# Side-chain changes in a minibinder against an Hcp family effector

The target was an Hcp family type VI secretion system effector from Enterobacterales, or possibly one domain of it: MANNIYLTLTGNQQGEISAECGTVDSIGNKYQIGHRDQIFVLQFDHSISRNQNINHQPITFCKPIDKSSPLLGNAISNNEKLELLFDFYRTAQTGTQEKYYSVKLLGAVIRKIAVSYPHALTHAENQPEEMISIAYQSIDWQHHIAGTGGYSLWEEKVY

The starting design was a minibinder of 75 residues: DDDDEEEEYFAEELLQYYLLVLLAYAEMNGIDEKKAKKFYKYLVKFFAEQKKKGKAYKKIFKEISKKMVKFMDEN

A model of the two together, with the target as the first chain:
């Protein structure tokens, strides 16, 4: 069972960074039919907490090495402003894949990129991946089936 | 706001990022490791030459990213 996550990533300097990332030329045998211009997201982690004021944390996600990887290197170098749209899919009752949830980040920048290059003798079954940490100005959640949503700002202070 | 040592350290880390991406891409696509290392040496030389010309690191890495994309498209 796979709850697949796909990312549409746009930068204000480089444009559509996720272009062609779901193709065979980009990620090889992991290519994603129907998601040719989206990054395949392998893991998505996020937390928000509150003491007196809301405390946002960067979103972290993992992706295979793909055609976006050199562009993300340029993006962190230039502190490029990004827009990210994560689309979450599940298997519907009908057996088809349906987009049920989305997370949209605006005014985002890369905080960290880390490449995991597995050792051939100890991790032969794993492909290289990278982990991306993203800070954002705003985050928007939408549940497409329930028709519900939410919104939050990174910098929201109580005086 | 300008810390030359911190910028130099960041540039060295970013060059290492491109090496790791390049080696990972080469392994995923069955590209000869010697070919990938030769291209990386070219990128390092390119960086050093642009630095001597006084180009800002962010402009140099913009060009490095383009060269990487071209390499990935051709291989």
């Amino acid at each position: 069972m796979a709850n697949n996550i796909y990312l549409t990533l746009t930068g204000n300097q480089q444009g559509e960074i996720s272009a062609e990332c779901g193709t065979v030329d980009s990620i090889g045998n992991k290519y994603q039919i129907g998601h040719r211009d989206q990054i395949f997201v392998l893991q998505f982690d996020h937390s928000i907490s509150r003491n007196q004021n809301i405390n946002h944390q960067p979103i972290t996600f993992c992706k295979p090495i793909d055609k976006s990887s050199p562009l993300l290197g340029n993006a962190i170098s230039n502190n490029e402003k990004l827009e990210l749209l994560f689309d979450f899919y599940r298997t519907a009752q009908t057996g088809t894949q349906e987009k049920y949830y989305s997370v949209k980040l605006l005014g985002a920048v890369i905080r960290k990129i880390a490449v995991s290059y597995p050792h051939a003798l100890t991790h032969a079954e794993n492909q290289p991946e990278e982990m991306i940490s993203i800070a954002y100005q705003s985050i928007d959640w939408q549940h497409h089936i329930a028709g519900t949503g939410g919104y939050s700002l990174w910098e929201e202070k109580v005086y | 706001d300008d810390d030359d040592e911190e910028e130099e350290y960041f540039a060295e880390e970013l060059l290492q990022y491109y090496l790791l991406v390049l080696l990972a891409y080469a392994e995923m696509n069955g590209i000869d490791e010697k070919k990938a290392k030769k291209f990386y040496k070219y990128l390092v030389k390119f960086f050093a030459e642009q630095k001597k010309k006084g180009k800002a690191y962010k402009k140099i890495f913009k060009e490095i990213s383009k060269k990487m994309v071209k390499f990935m498209d051709e291989n």

The site centred on the target helix from S69 to N78. Beside it lay strand residues I113, V115 and E130, loop residues I65, D66, K67, Y117 and P128, and a short helix from V24 to I27. The binder met this surface with helices 1 and 3.

All structures and outcomes described here were predicted by computation, and none was measured. Each mutant was made from, and compared with, the best design at that point, called the parent. All changes were in the binder.

## F10→K/V21→H/F61→I

In the parent, F10 rested on target I76 and S77, V21 lay against target I65 and S69, and F61 grazed target N74 and S77. The modelled interface deteriorated sharply, and no reliable binding arrangement emerged. Putting polar side chains in place of hydrophobic ones at 10 and 21 was a plausible cause, although neither change was isolated.

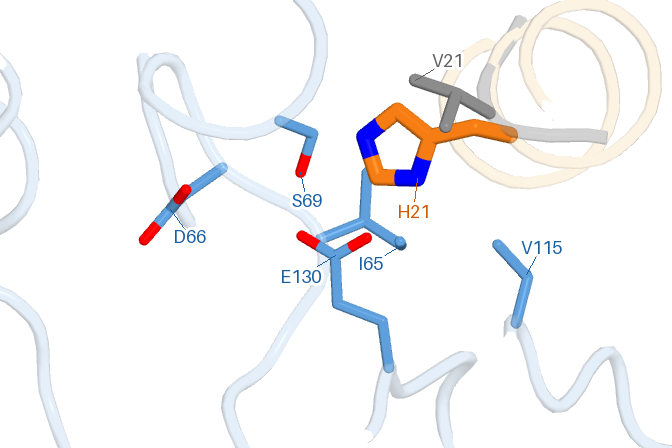
V21→H overlaid on the parent's pose, with the old side chain gray, the new one orange, and target I65, S69 and V115 blue. Only one of the repeated predictions is pictured each time, with dashes for its possible hydrogen bonds; the text follows the consensus of the predictions, so the two can differ.

## E27→R/S65→E

E27 in helix 1 only brushed target Y117, while S65 in helix 3 sat against target P70 and N74. Replacing both caused a large deterioration in the modelled interface. The binder could not be placed with confidence, perhaps because a longer, charged side chain at 65 fitted poorly so near the target helix.

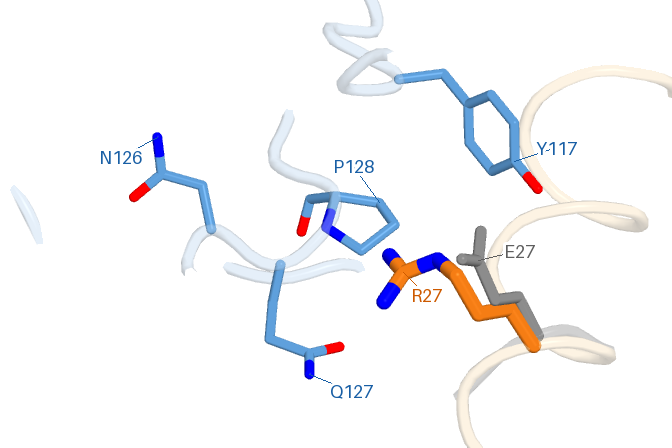
E27→R overlaid on the parent's pose, near target Y117, Q127 and P128.

## F10→T/M72→L

This mutant altered F10, which contacted target I76 and S77, and M72, which leaned on target P70. Its modelled interface deteriorated severely, leaving no dependable pose. Threonine offers less nonpolar surface than phenylalanine, and leucine is less flexible than methionine, so either could have loosened the fit.

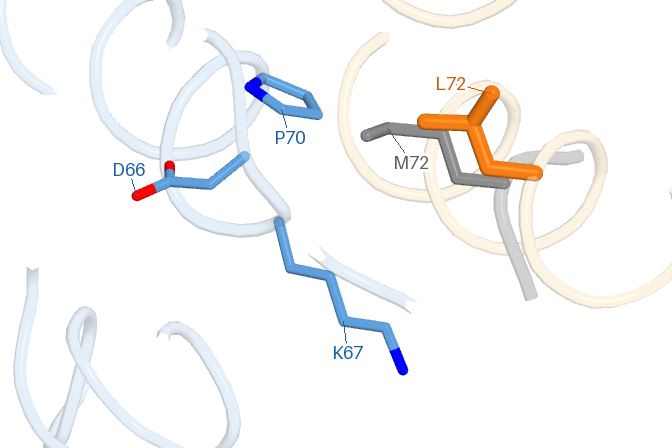
M72→L superimposed on the parent's pose, beside target D66, K67 and P70.

## L23→I/K58→L/D73→Q

L23 had marginal contact with target Y117, K58 lay against target N78, and D73 formed a salt bridge with target K67. A large deterioration of the modelled interface followed, and the binder's position became uncertain. Neutral glutamine cannot preserve a salt bridge, which may have contributed.

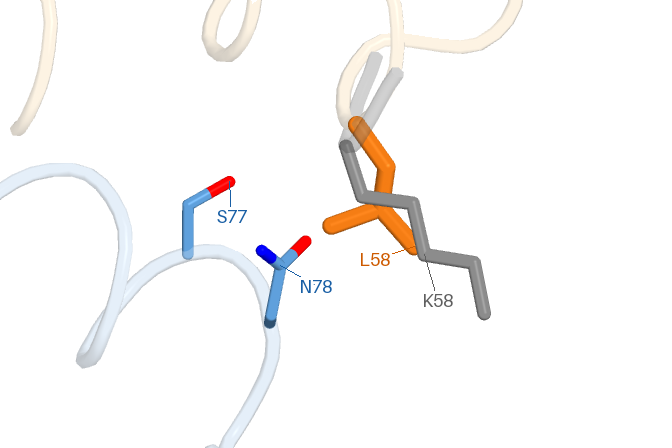
K58→L beside target S77 and N78.

## Y25→H/M28→Q/D73→Y

Y25 skimmed target D25 and S26, M28 nestled among target I27, I65 and P128, and D73 paired with target K67. Here the modelled interface deteriorated greatly, with no trustworthy complex. Likely liabilities were a polar amide in the nonpolar surroundings of position 28 and the missing charge at 73.

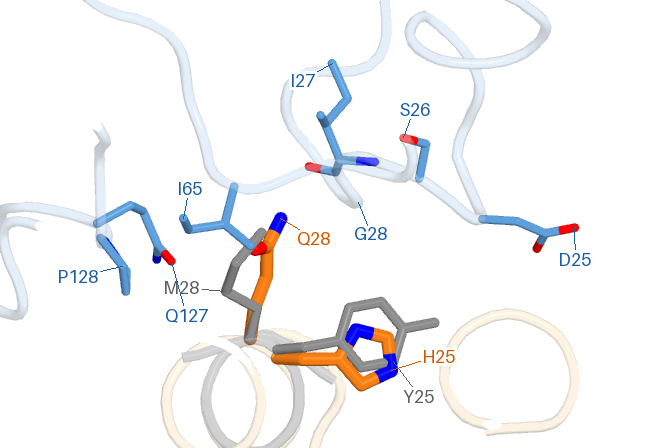
M28→Q and Y25→H overlaid on the parent's pose, with target D25, S26, I27, I65 and P128.

## Y17→W/E27→F

Y17 lay across target S69, G73, I113 and V115, hydrogen bonding to the target's S69 backbone and to its E130. E27 lightly touched target Y117. The modelled interface deteriorated markedly, and the pose was unresolved. Tryptophan is bulkier than tyrosine and lacks its hydroxyl, so it probably could not reproduce that combination of packing and hydrogen bonding.

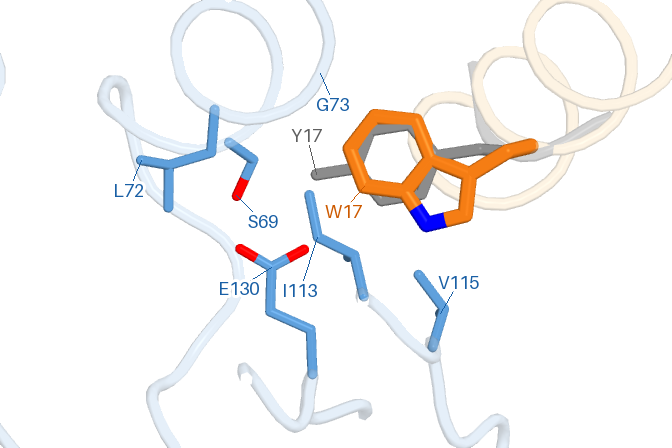
Y17→W among target S69, G73, I113, V115 and E130.

## L14→K/M28→Q

L14 covered target G73 and S77, and M28 contacted target I27, I65 and P128. With both replaced, the modelled interface deteriorated steeply and gave no credible pose. Each change put a polar group where nonpolar packing had been, and the cost of stripping water from such groups may explain the result.

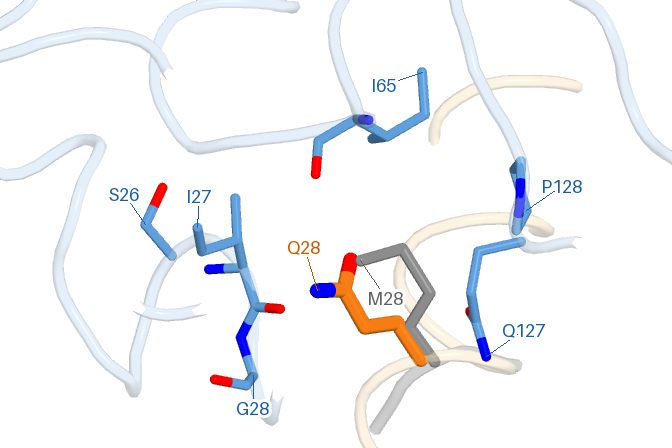
M28→Q superimposed on the parent's pose, near target I27, I65 and P128.

## L20→I/A24→F/Y57→S

L20 touched target V115, A24 faced target I65, Y117 and P128, and Y57 grazed target S77. The modelled interface deteriorated.

I20 still met target V115, and F24 kept alanine's partners while also reaching target V115, S116 and P118. S57 made no stable contact, and binder D73 came close to the like-charged target E20. The larger ring thus touched more of the target without the mutant benefiting overall, possibly because of that repulsion or the loss of the tyrosine at 57.

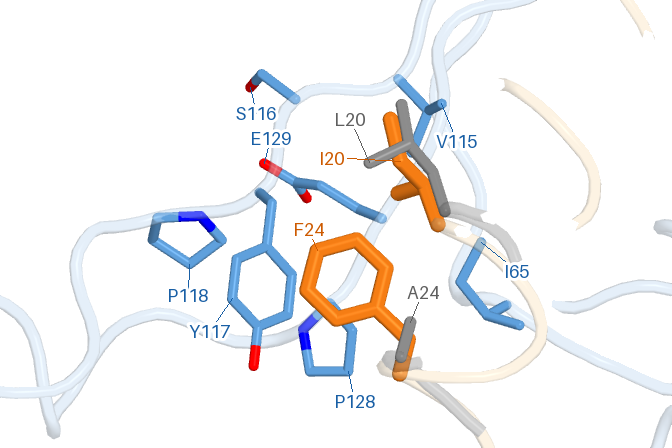
A24→F and L20→I with target I65, V115, Y117, P118 and P128.

## A24→G/Y57→N

The parent's A24 was tucked against target I65, Y117 and P128, whereas Y57 scarcely reached target S77. This pair of changes made the modelled interface deteriorate.

G24 only brushed target Y117 and P128, and N57 had no persistent partner. Elsewhere, binder F10 lost target I76 and binder M28 lost target I27. Glycine removes the methyl group and favours helices less than alanine does, which may have unsettled helix 1.

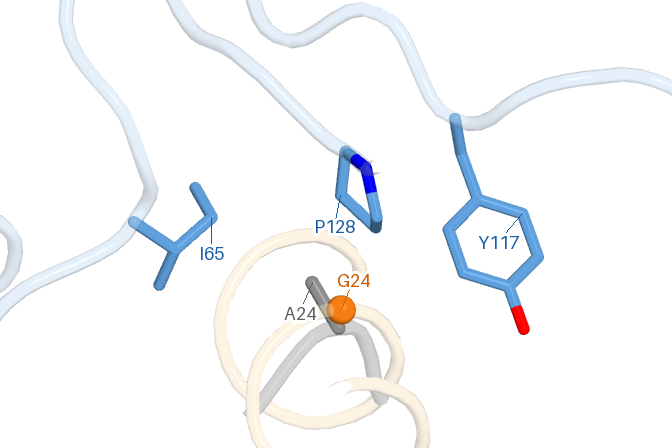
A24→G facing target I65, Y117 and P128.

## F10→T/L23→V/M68→S

F10 lay on target I76 and S77, L23 skimmed target Y117, and M68 touched target P70. The outcome was a deterioration of the modelled interface.

V23 settled against target Y117 and S68 still met target P70, but T10 held no steady contact. Binder L14, Y17 and V21 also lost their packing against target G73, S69 and I65, respectively. These scattered losses suggested that helix 1 had shifted.

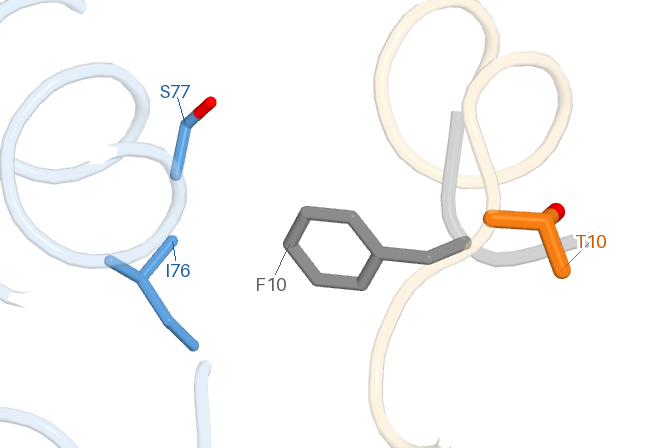
F10→T beside target I76 and S77.

## D4→E/Y25→W/K58→P

D4 had no stable contact, Y25 lightly touched target D25 and S26, and K58 rested against target N78. The modelled interface improved, and this mutant became the parent.

W25 pressed against target S26, P58 only grazed target N74, S77 and N78, and E4 remained unengaged. Binder F61 gained firmer contact with target S77, although binder K62 lost its backbone hydrogen bond to target N74 and binder S65 lost target P70. The broader ring at 25 may have covered the short target helix better, or proline may have adjusted the seating of helix 3.

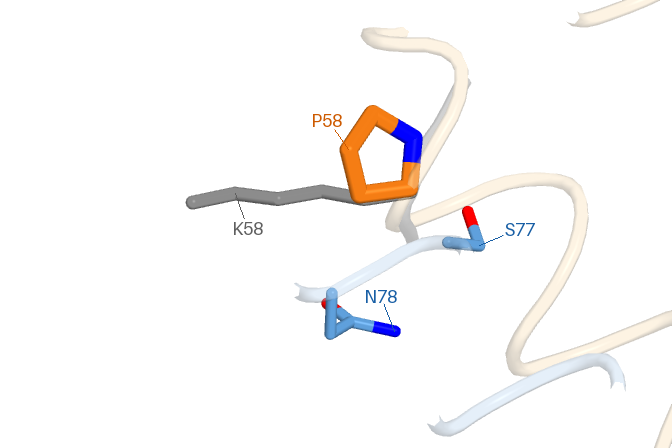
K58→P beside target S77 and N78.

## F10→I/A24→L/V69→E

In the new parent, F10 contacted target I76 and S77, A24 faced target I65, Y117 and P128, and V69 touched target P70. The modelled interface deteriorated sharply, and no pose could be trusted. A carboxylate against the nonpolar proline ring was one likely cause, though the altered shapes at 10 and 24 could also have mattered.

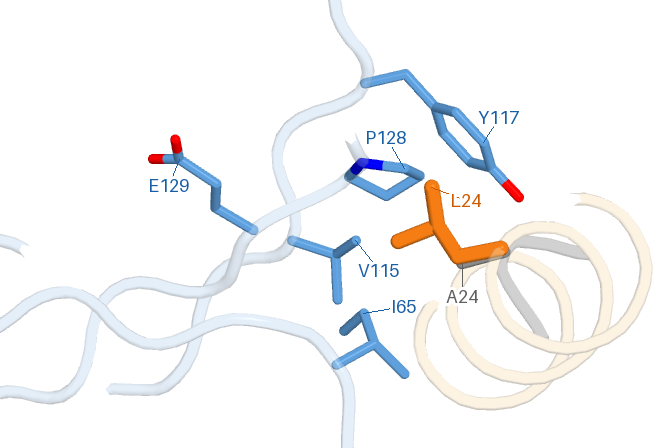
A24→L overlaid on the parent's pose, near target I65, V115, Y117 and P128.

## A24→I/P58→Y/S65→I

A24 sat against target I65, Y117 and P128, P58 brushed target N74, S77 and N78, and S65 contacted target N74. Enlarging all three brought a severe deterioration of the modelled interface, with no reliable placement. Crowding was a reasonable inference, particularly at 65, where the earlier glutamate had also accompanied a large loss.

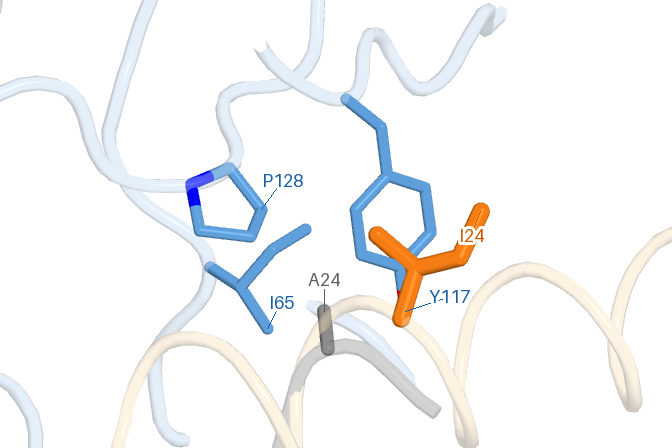
A24→I superimposed on the parent's pose, with target I65, Y117 and P128.

## Y17→M/F61→Y

Y17 spanned the target's helix and strands, hydrogen bonding to its S69 backbone and E130, while F61 lay on target S77. The modelled interface deteriorated greatly, and the binding mode became uncertain. Methionine, like tryptophan before it, lacks the hydroxyl, which pointed to a need for tyrosine at 17, though both mutants carried a second change.

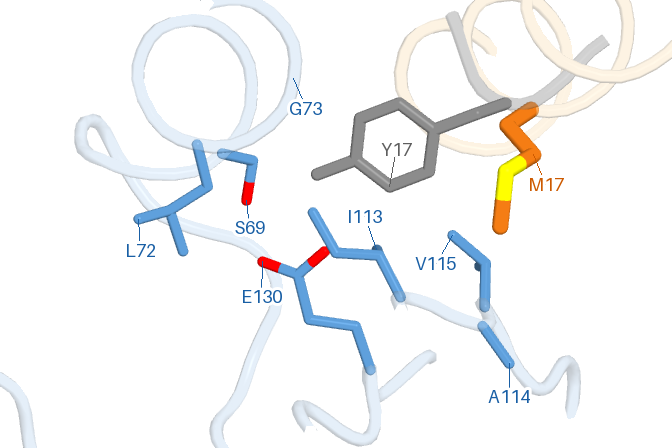
Y17→M overlaid on the parent's pose, among target S69, G73, I113, V115 and E130.

## W25→Y/P58→K/M72→F

This mutant restored the starting residues at 25 and 58 and placed a ring at 72. W25 had contacted target S26, P58 had skimmed target N74, S77 and N78, and M72 had touched target P70. The modelled interface deteriorated by a wide margin.

Y25 hydrogen bonded to the backbone of target D25, K58 regained target N78, and F72 still met target P70. However, binder F10 lost its packing against target I76, as did binder F61 against target S77. Undoing the earlier gain probably contributed, and phenylalanine may have suited 72 less well than flexible methionine.

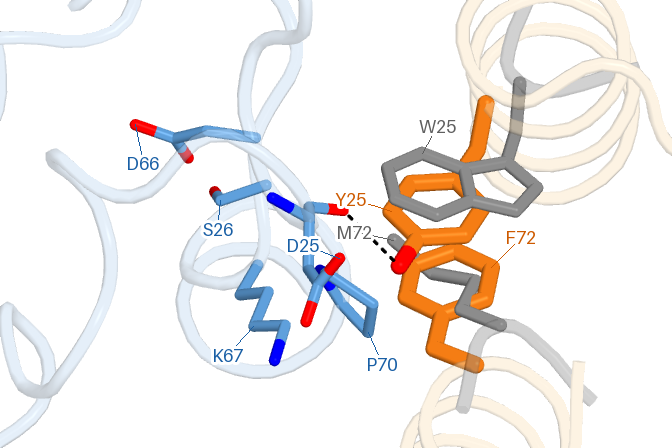
W25→Y and M72→F with target D25, S26, K67 and P70.

## Y18→F/N29→H

Y18 lay against target P70 and G73 and hydrogen bonded to the backbone of target P70 and N74. N29 had no steady partner. With these changes the modelled interface improved, and both were carried forward.

F18 kept the ring contacts without the hydrogen bonds, and H29 formed a hydrogen bond to the backbone of target S26. Contact with target I76 passed from binder F10 to L14. The hydroxyl at 18 therefore appeared dispensable in this setting, but the gain could have come from either change.

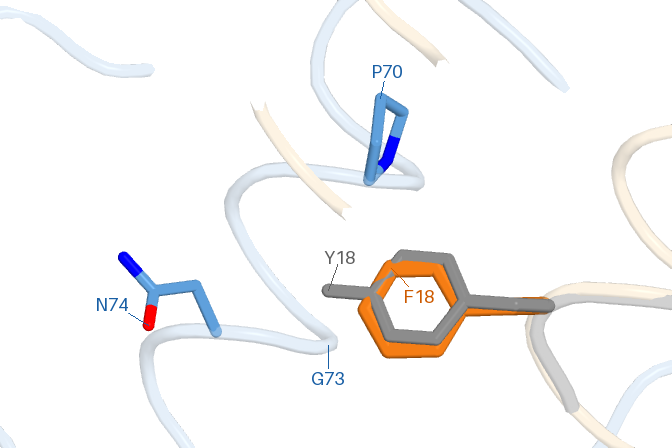
Y18→F against target P70, G73 and N74.

## The final design and the target's preferences

The best design carried D4→E/Y18→F/Y25→W/N29→H/K58→P. Its modelled interface was confidently predicted and greatly improved over the start.

Its sequence was: DDDEEEEEYFAEELLQYFLLVLLAWAEMHGIDEKKAKKFYKYLVKFFAEQKKKGKAYPKIFKEISKKMVKFMDEN

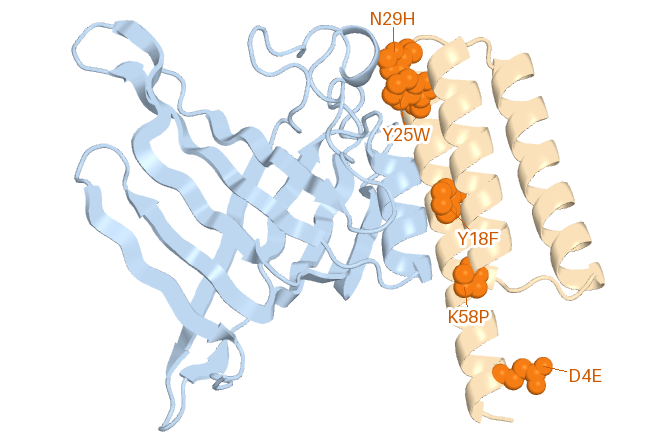
The whole final complex, with the target pale blue, the binder pale orange, and side chains that differ from the start as orange spheres.

The predictions favoured a largely hydrophobic face on helix 1, built around a tyrosine at 17 that hydrogen bonded to the target's S69 backbone and E130. Around it, L14 met target I76 and S77, F18 covered target P70 and G73, and L20 and V21 reached target V115 and I65, respectively. Alanine at 24 and methionine at 28 suited the loop surface at target I65 and P128, while tryptophan at 25 and histidine at 29 engaged target S26.

On helix 3, the favoured arrangement had proline at 58, phenylalanine at 61 against target S77, and a small serine at 65. Nonpolar M68, V69 and M72 surrounded target P70, and acidic D73 paired with target K67.

The predictions disfavoured mutants that put charged or polar groups at the hydrophobic contacts, replaced Y17, enlarged S65, neutralised D73, or made A24 larger or smaller. Every mutant replacing F10 or M72 also fared worse, although F10 was not among the final contacts. Because changes were always made together, these preferences remained inferences about individual positions.